Engineer: The target is an ASCH domain-containing protein from Sphingomonas: MTEGATKALTIWQPWASLIMLGAKPYEWRRWKAPASMVGKRIVIHAGARRTTTEEIWGLIQSVIHEVNAIEEQRPVEHPTALDVYKALPFLLNIYDGGIRLPLSAGLGTVVIGEPRLAGDLGFPIDSDRPQDQNWGWPMLDVQPFADPIPMRGAQGFWKWCDASNAVENLLL

The starting minibinder is: MEEEKKKLKEEFEEVERELVRVIVKLRRLKKKGKPGSDEFEELAELLEKLIKKNKKIVKALGPGEVGVDHFDFARLFERLIKR

This is the structural model for those sequences.
Amino acid sequence: MTEGATKALTIWQPWASLIMLGAKPYEWRRWKAPASMVGKRIVIHAGARRTTTEEIWGLIQSVIHEVNAIEEQRPVEHPTALDVYKALPFLLNIYDGGIRLPLSAGLGTVVIGEPRLAGDLGFPIDSDRPQDQNWGWPMLDVQPFADPIPMRGAQGFWKWCDASNAVENLLL
Amino acid sequence: MEEEKKKLKEEFEEVERELVRVIVKLRRLKKKGKPGSDEFEELAELLEKLIKKNKKIVKALGPGEVGVDHFDFARLFERLIKR
């Protein structure tokens, strides 16, 4: 399951789970993924931060607004950059208390694709300067773990340990 | 076999979109105070059929093909319809 993945990237919920669902095709950063990481399989790790009910509700409203715009054939003024048809049922289940978001855990693996500028993907931008735009890191070949693997996170790309070490580290 | 799996994935995506359309419409009707309307009842029946279809497709594809946190629409149906 983690075979071939030696590095992890910590992402706050619900974004980490949305990646693993296939609902978040890009991880957005102000910089490109390092060239050495493009094409590599990494672990997506959910951070320790608890998402509030208000944050989930706000995201649900944005997703519903986008669904309505699409279904009514109106322009999407503030795109979520999500597959809203995958995202909405998941977010509603979180909000209704049917699912709990895993925290401080590896969720699965993805392959990092070639970074793309927001403007090149057709998203609204505030500036045409490349250094002022966000980069989308494609989240490819999503492979979830059967169960989340408890693990403390770190900043940036960090060294991923095997599952047996994950349990021991969590208890410390 | 690969062609058959591709068709199932396309059907899965279609059912997901239909489920979301119905959920959004039901939620809107409930907010407008119309949960007893003929339209609400018709959409609730459609939602139930789509949930059954989704379960069949998910079973046939397996969890690795549909994502890590696949949503159980039956739970959402219960809360949306409310006894």

Analyst: All structures and effects here are computed predictions, with nothing measured in a lab.

Engineer: The first variant changes binder valine 24 to proline and phenylalanine 71 to leucine. Val24, in helix 1, grazes target Val67, Asn68 and Leu88; Phe71, in a loop, rests on target Pro89 and Phe90. What happens?

Analyst: The pair is predicted to weaken binding greatly, leaving no reliable placement. Proline probably disrupts the helix, though neither swap is tested alone.

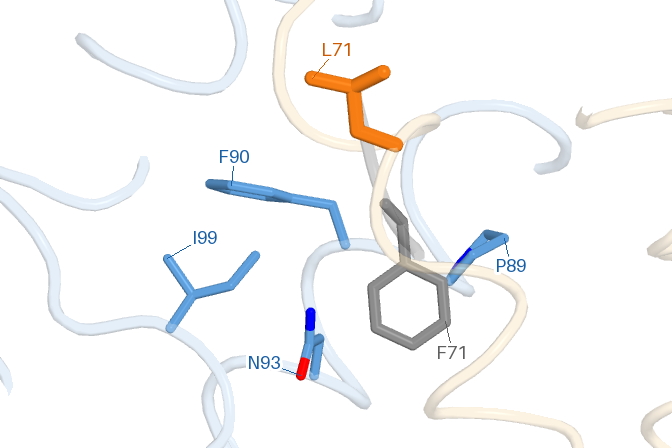
Phenylalanine 71 (gray) to leucine (orange), overlaid on the parent's pose, with target Pro89, Phe90, Asn93 and Ile99 (blue). Each close-up shows one of several predicted models, with close polar atoms joined by dashes; the description keeps to bonds found in a majority of the models.

Engineer: What about arginine 17 to asparagine, in helix 1? The arginine lies against target Tyr85.

Analyst: Predicted binding weakens. Asn17 still meets Tyr85, but binder Glu16 loses its salt bridge to target Lys86, and binder Arg75 leaves target Gly98. Length or positive charge may matter here.

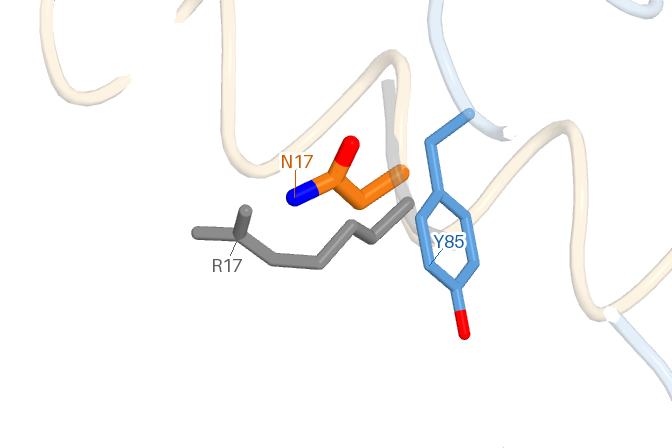
Arginine 17 to asparagine, beside target Tyr85.

Engineer: And arginine 21 to glutamine with phenylalanine 71 to methionine? Arg21, in helix 1, forms a salt bridge with target Glu71; Phe71 touches target Pro89 and Phe90.

Analyst: Binding is predicted to stay about level, so the parent stays. Gln21 hydrogen-bonds to Glu71, Met71 adds target Leu21, and binder His70 meets Phe90. These contacts may offset the lost salt bridge.

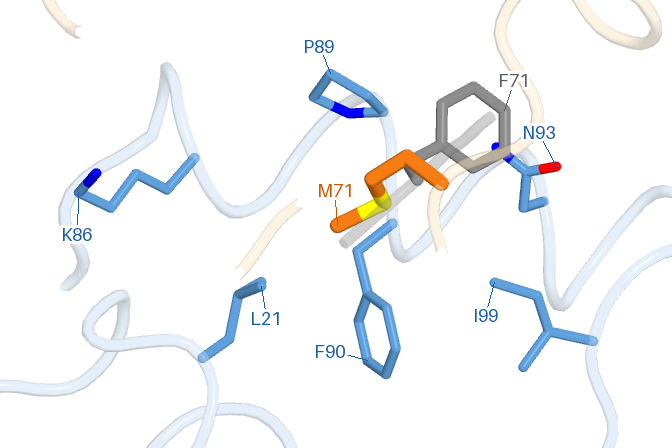
Phenylalanine 71 to methionine, with target Leu21, Pro89 and Phe90.

Engineer: How about isoleucine 23 to lysine with phenylalanine 71 to histidine? Ile23, in helix 1, brushes target Leu92; Phe71 covers target Pro89 and Phe90.

Analyst: Much weaker binding is predicted, without a dependable complex. Both swaps put polar groups near hydrophobic surface, and either could be responsible.

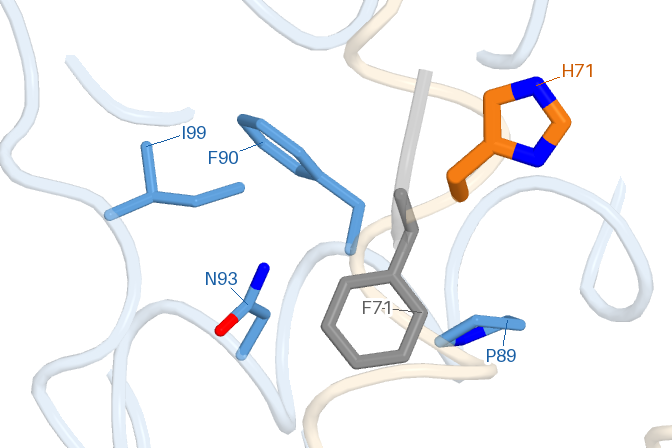
Phenylalanine 71 to histidine, overlaid on the parent's pose near target Pro89 and Phe90.

Engineer: Next come valine 20 to isoleucine and arginine 21 to aspartate. Val20 sits among target Val67, Tyr85 and Pro89; Arg21 pairs with target Glu71.

Analyst: Together they are predicted to weaken binding sharply, and the binder's position becomes uncertain. Aspartate may repel Glu71, or isoleucine may crowd its neighbours.

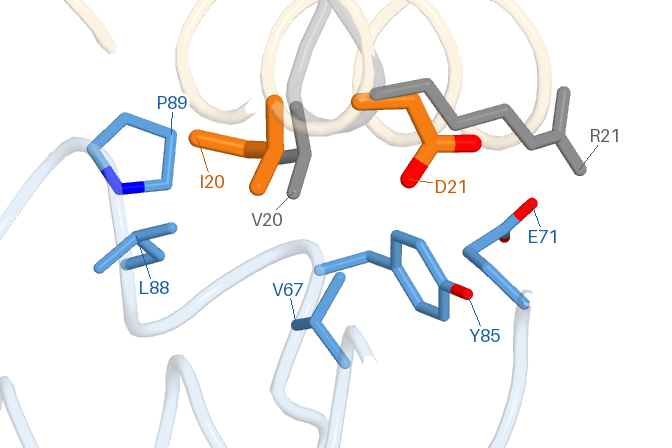
Valine 20 to isoleucine and arginine 21 to aspartate, overlaid on the parent's pose near target Val67, Glu71, Tyr85 and Pro89.

Engineer: What of arginine 17 to isoleucine with leucine 76 to methionine? Arg17 contacts target Tyr85; Leu76, in helix 3, contacts target Leu92.

Analyst: This variant is predicted to weaken binding. Both positions keep their partners, so the contacts don't explain it.

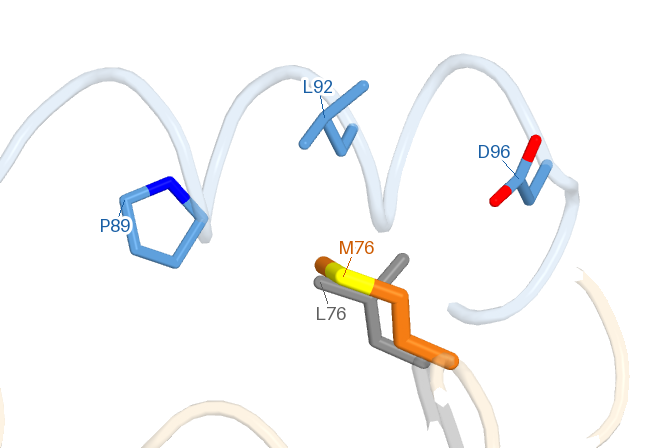
Leucine 76 to methionine, with target Pro89, Leu92 and Asp96.

Engineer: And arginine 17 to alanine with phenylalanine 71 to methionine? The former touches target Tyr85, the latter target Pro89 and Phe90.

Analyst: Modelled binding weakens. Ala17 hardly reaches Tyr85, and Met71 trades Phe90 for target Leu21. Since methionine appears in an earlier neutral variant, losing arginine is the likelier cause.

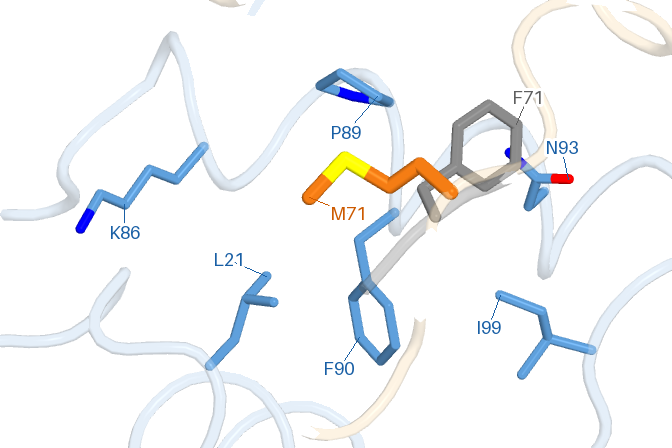
Phenylalanine 71 to methionine, near target Leu21, Pro89 and Phe90.

Engineer: What does valine 20 to phenylalanine do alone, amid target Val67, Tyr85 and Pro89?

Analyst: It is predicted to weaken binding severely. No trustworthy arrangement emerges, suggesting that the ring is too large for the space valine fills.

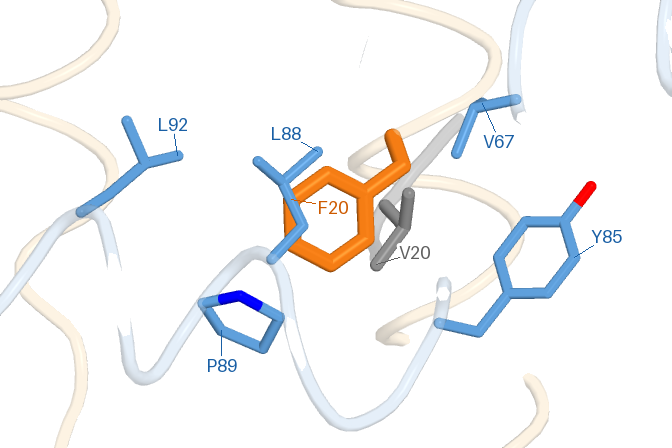
Valine 20 to phenylalanine, among target Val67, Tyr85, Leu88, Pro89 and Leu92.

Engineer: And phenylalanine 71 to alanine, where the ring meets target Pro89 and Phe90?

Analyst: That swap is predicted to strengthen binding, and the variant becomes the parent. Ala71 retains only Pro89, so contacts don't explain the gain. Perhaps this loop settles more easily with less bulk.

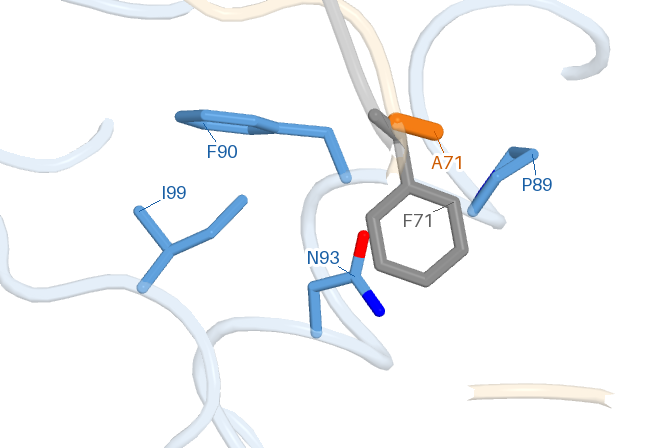
Phenylalanine 71 to alanine, with target Pro89 and Phe90.

Engineer: On that parent, how does arginine 17 to lysine fare against target Tyr85?

Analyst: Predicted binding is essentially unchanged, and arginine stays. Lysine keeps the Tyr85 contact. Given the asparagine, isoleucine and alanine variants, a long, positive side chain seems to suit this aromatic neighbour.

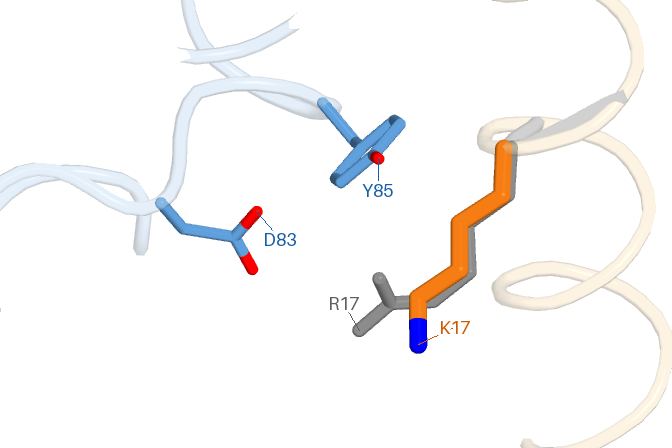
Arginine 17 to lysine, with target Asp83 and Tyr85.

Engineer: What about arginine 75 to glutamate, in helix 3? Arg75 touches target Asp96 and Gly98 and hydrogen-bonds to Asp96's backbone.

Analyst: Little change in binding is predicted, so the swap isn't kept. Glu75 has no lasting partner, and the binder shifts. Binder Asp69 gains target Ile99 and a backbone hydrogen bond with target Asn93, while binder Leu80 reaches target Ile64. Binder Glu13 and Glu16 lose salt bridges to target Lys86, and binder Asp72 loses its backbone bond with Asn93. Gains and losses may cancel.

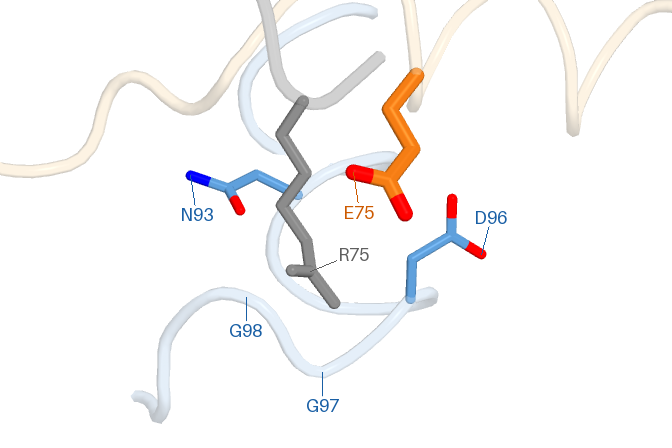
Arginine 75 to glutamate, near target Asn93, Asp96 and Gly98.

Engineer: Next are phenylalanine 40 to tyrosine and valine 68 to leucine. Phe40, in helix 2, makes no consistent target contact; loop residue Val68 skims target Pro144, Phe145 and Ala146.

Analyst: Stronger binding is predicted, and both carry forward. Tyr40 stays off the interface, while Leu68 lightly touches target Asn93 and Ile99. Binder Arg17 gains a salt bridge to target Asp83, and binder Val20 and Arg21 reach target Leu88 and Tyr85, respectively. The Lys86 bridges and binder Asp72's bond disappear here too. Helix 1 may sit better, but neither swap can take sole credit.

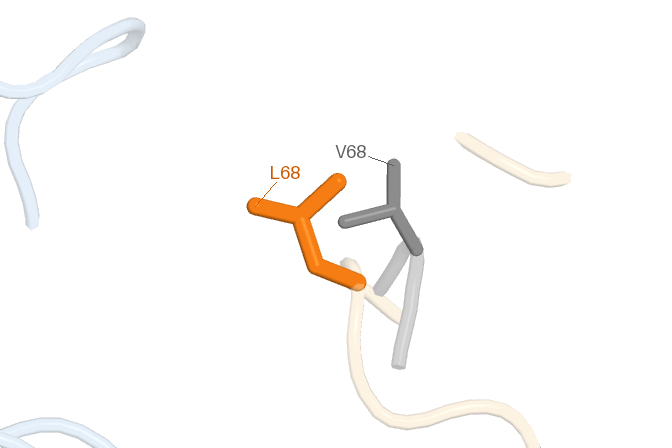
Valine 68 to leucine, with the old binder overlaid on the new pose and no target residue close enough to draw.

Engineer: And histidine 70 to asparagine with alanine 71 to phenylalanine? His70 has a backbone hydrogen bond with target Asn93; Ala71 grazes target Pro89 and Asn93.

Analyst: The pair is predicted to strengthen binding, giving a new parent. Asn70 has no steady partner, but Phe71 lies against target Pro89, Phe90 and Asn93. Binder Leu68 gains target Met20 and Leu21, binder Glu13 regains target Lys86, and binder Val20 loses target Val67. The ring's value apparently depends on the surrounding loop, now altered at 68 and 70.

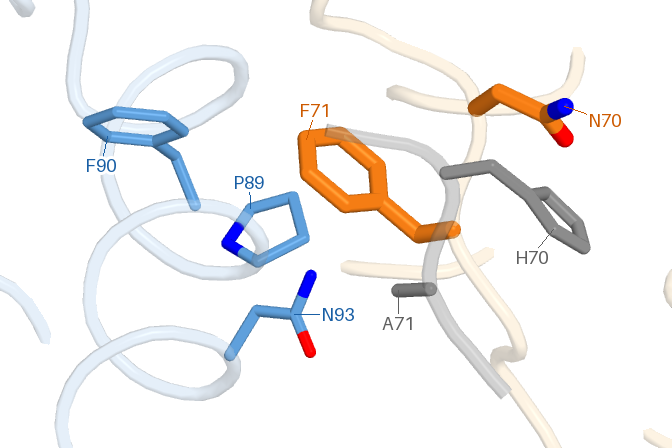
Alanine 71 to phenylalanine and histidine 70 to asparagine, with target Pro89, Phe90 and Asn93.

Engineer: How about valine 24 to tyrosine with phenylalanine 71 to tyrosine? Val24 now contacts target Val67; Phe71 meets target Pro89, Phe90 and Asn93.

Analyst: Predicted binding weakens drastically, with no credible docking. Tyr24 may be too bulky, or Tyr71 may bury an unpaired hydroxyl.

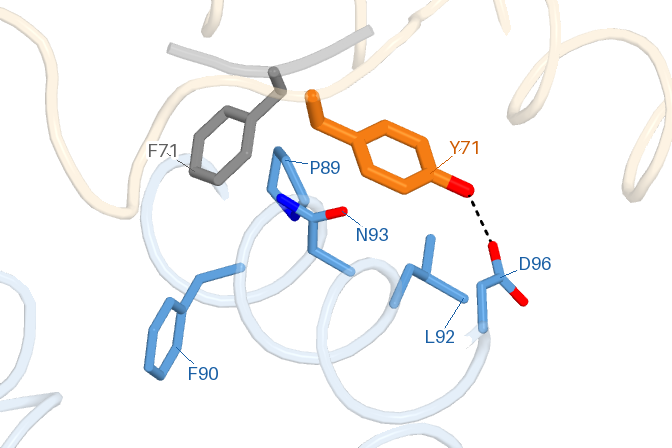
Phenylalanine 71 to tyrosine, near target Pro89, Phe90 and Asn93.

Engineer: What of aspartate 69 to glutamine with leucine 76 to isoleucine? Loop residue Asp69 brushes target Leu21; Leu76 touches target Pro89, Leu92 and Asn93.

Analyst: These swaps are predicted to strengthen binding, and both are kept. Gln69 only skims target Leu21 and Lys86, while Ile76 retains Pro89 and Leu92. Salt bridges from binder Glu13 to target Lys86 and binder Arg75 to target Asp96 vanish. The contacts offer no clear explanation.

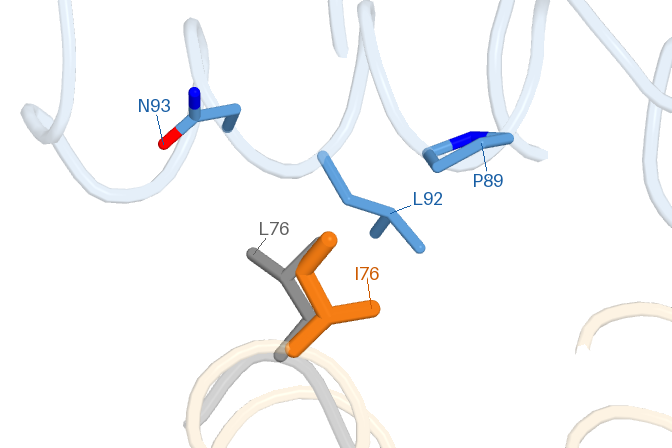
Leucine 76 to isoleucine, with target Pro89, Leu92 and Asn93.

Engineer: And arginine 21 to leucine with isoleucine 76 to asparagine? Arg21 bridges to target Glu71 and touches target Tyr85; Ile76 rests on target Pro89 and Leu92.

Analyst: Binding is predicted to weaken greatly. Leu21 keeps both neighbours without the salt bridge, and Asn76 loses Pro89. Binder Glu16 gains Pro89, binder Gln69 settles against target Leu21, and binder Leu68 trades target Met20 for Phe90. Binder Phe71 loses Phe90, and binder Arg28 loses target Asn68. The missing charge pair or the polar residue on a hydrophobic patch could be to blame.

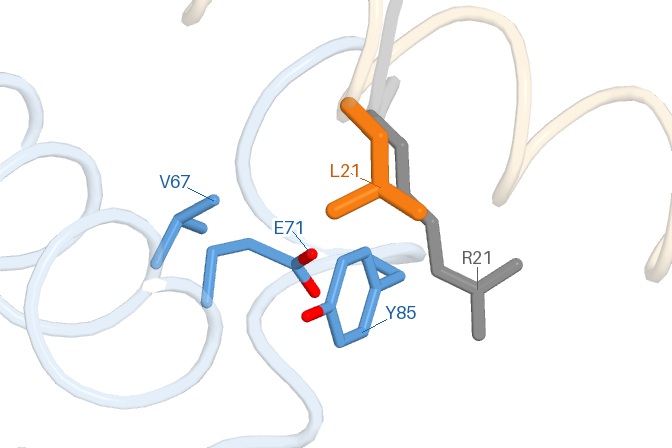
Arginine 21 to leucine, with target Val67, Glu71 and Tyr85.

Engineer: Which design comes out best?

Analyst: The current parent, predicted to bind far more strongly than the start. It carries Tyr40, Leu68, Gln69, Asn70 and Ile76, with Phe71 restored: MEEEKKKLKEEFEEVERELVRVIVKLRRLKKKGKPGSDEYEELAELLEKLIKKNKKIVKALGPGEVGLQNFDFARIFERLIKR

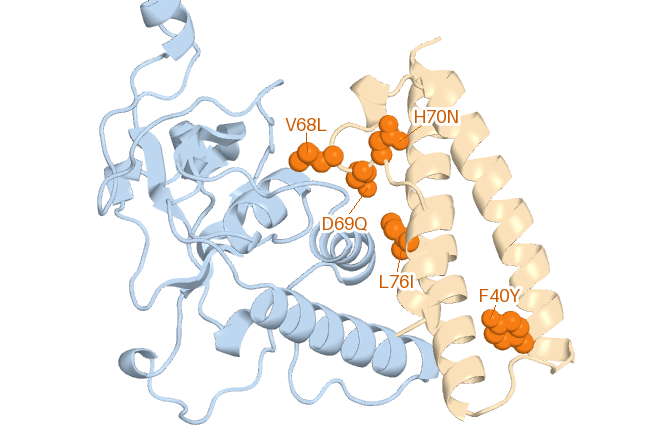
The final complex, with the target pale blue, the binder pale orange and side chains that differ from the start as orange spheres.

Engineer: What does this target want from a binder?

Analyst: The predictions favor a hydrophobic centre edged with positive charge. On helix 1, they favor compact valines at 20, against target Tyr85, Leu88 and Pro89, and at 24, against target Val67. Position 17 suits arginine or lysine beside Tyr85, while binder Arg21 and Arg28 pair with target Glu71 and Glu72.

In the loop, binder Leu68 covers target Met20 and Leu21, and binder Phe71 covers target Pro89 and Phe90, although alanine does better in the starting loop. Binder Phe73, Ile76 and Leu80 extend the hydrophobic face across target Pro89, Leu92 and Ile64. Binder Arg75 and Arg79 meet target Asp96, though Arg75 appears replaceable, and binder Arg83 meets target Trp57 and Tyr95.

The predictions argue against a large ring at 20 or a short, neutral residue at 17. Less certainly, because those swaps come in pairs, they also disfavor proline or tyrosine at 24, aspartate or leucine at 21, and polar side chains at 23, 71 and 76.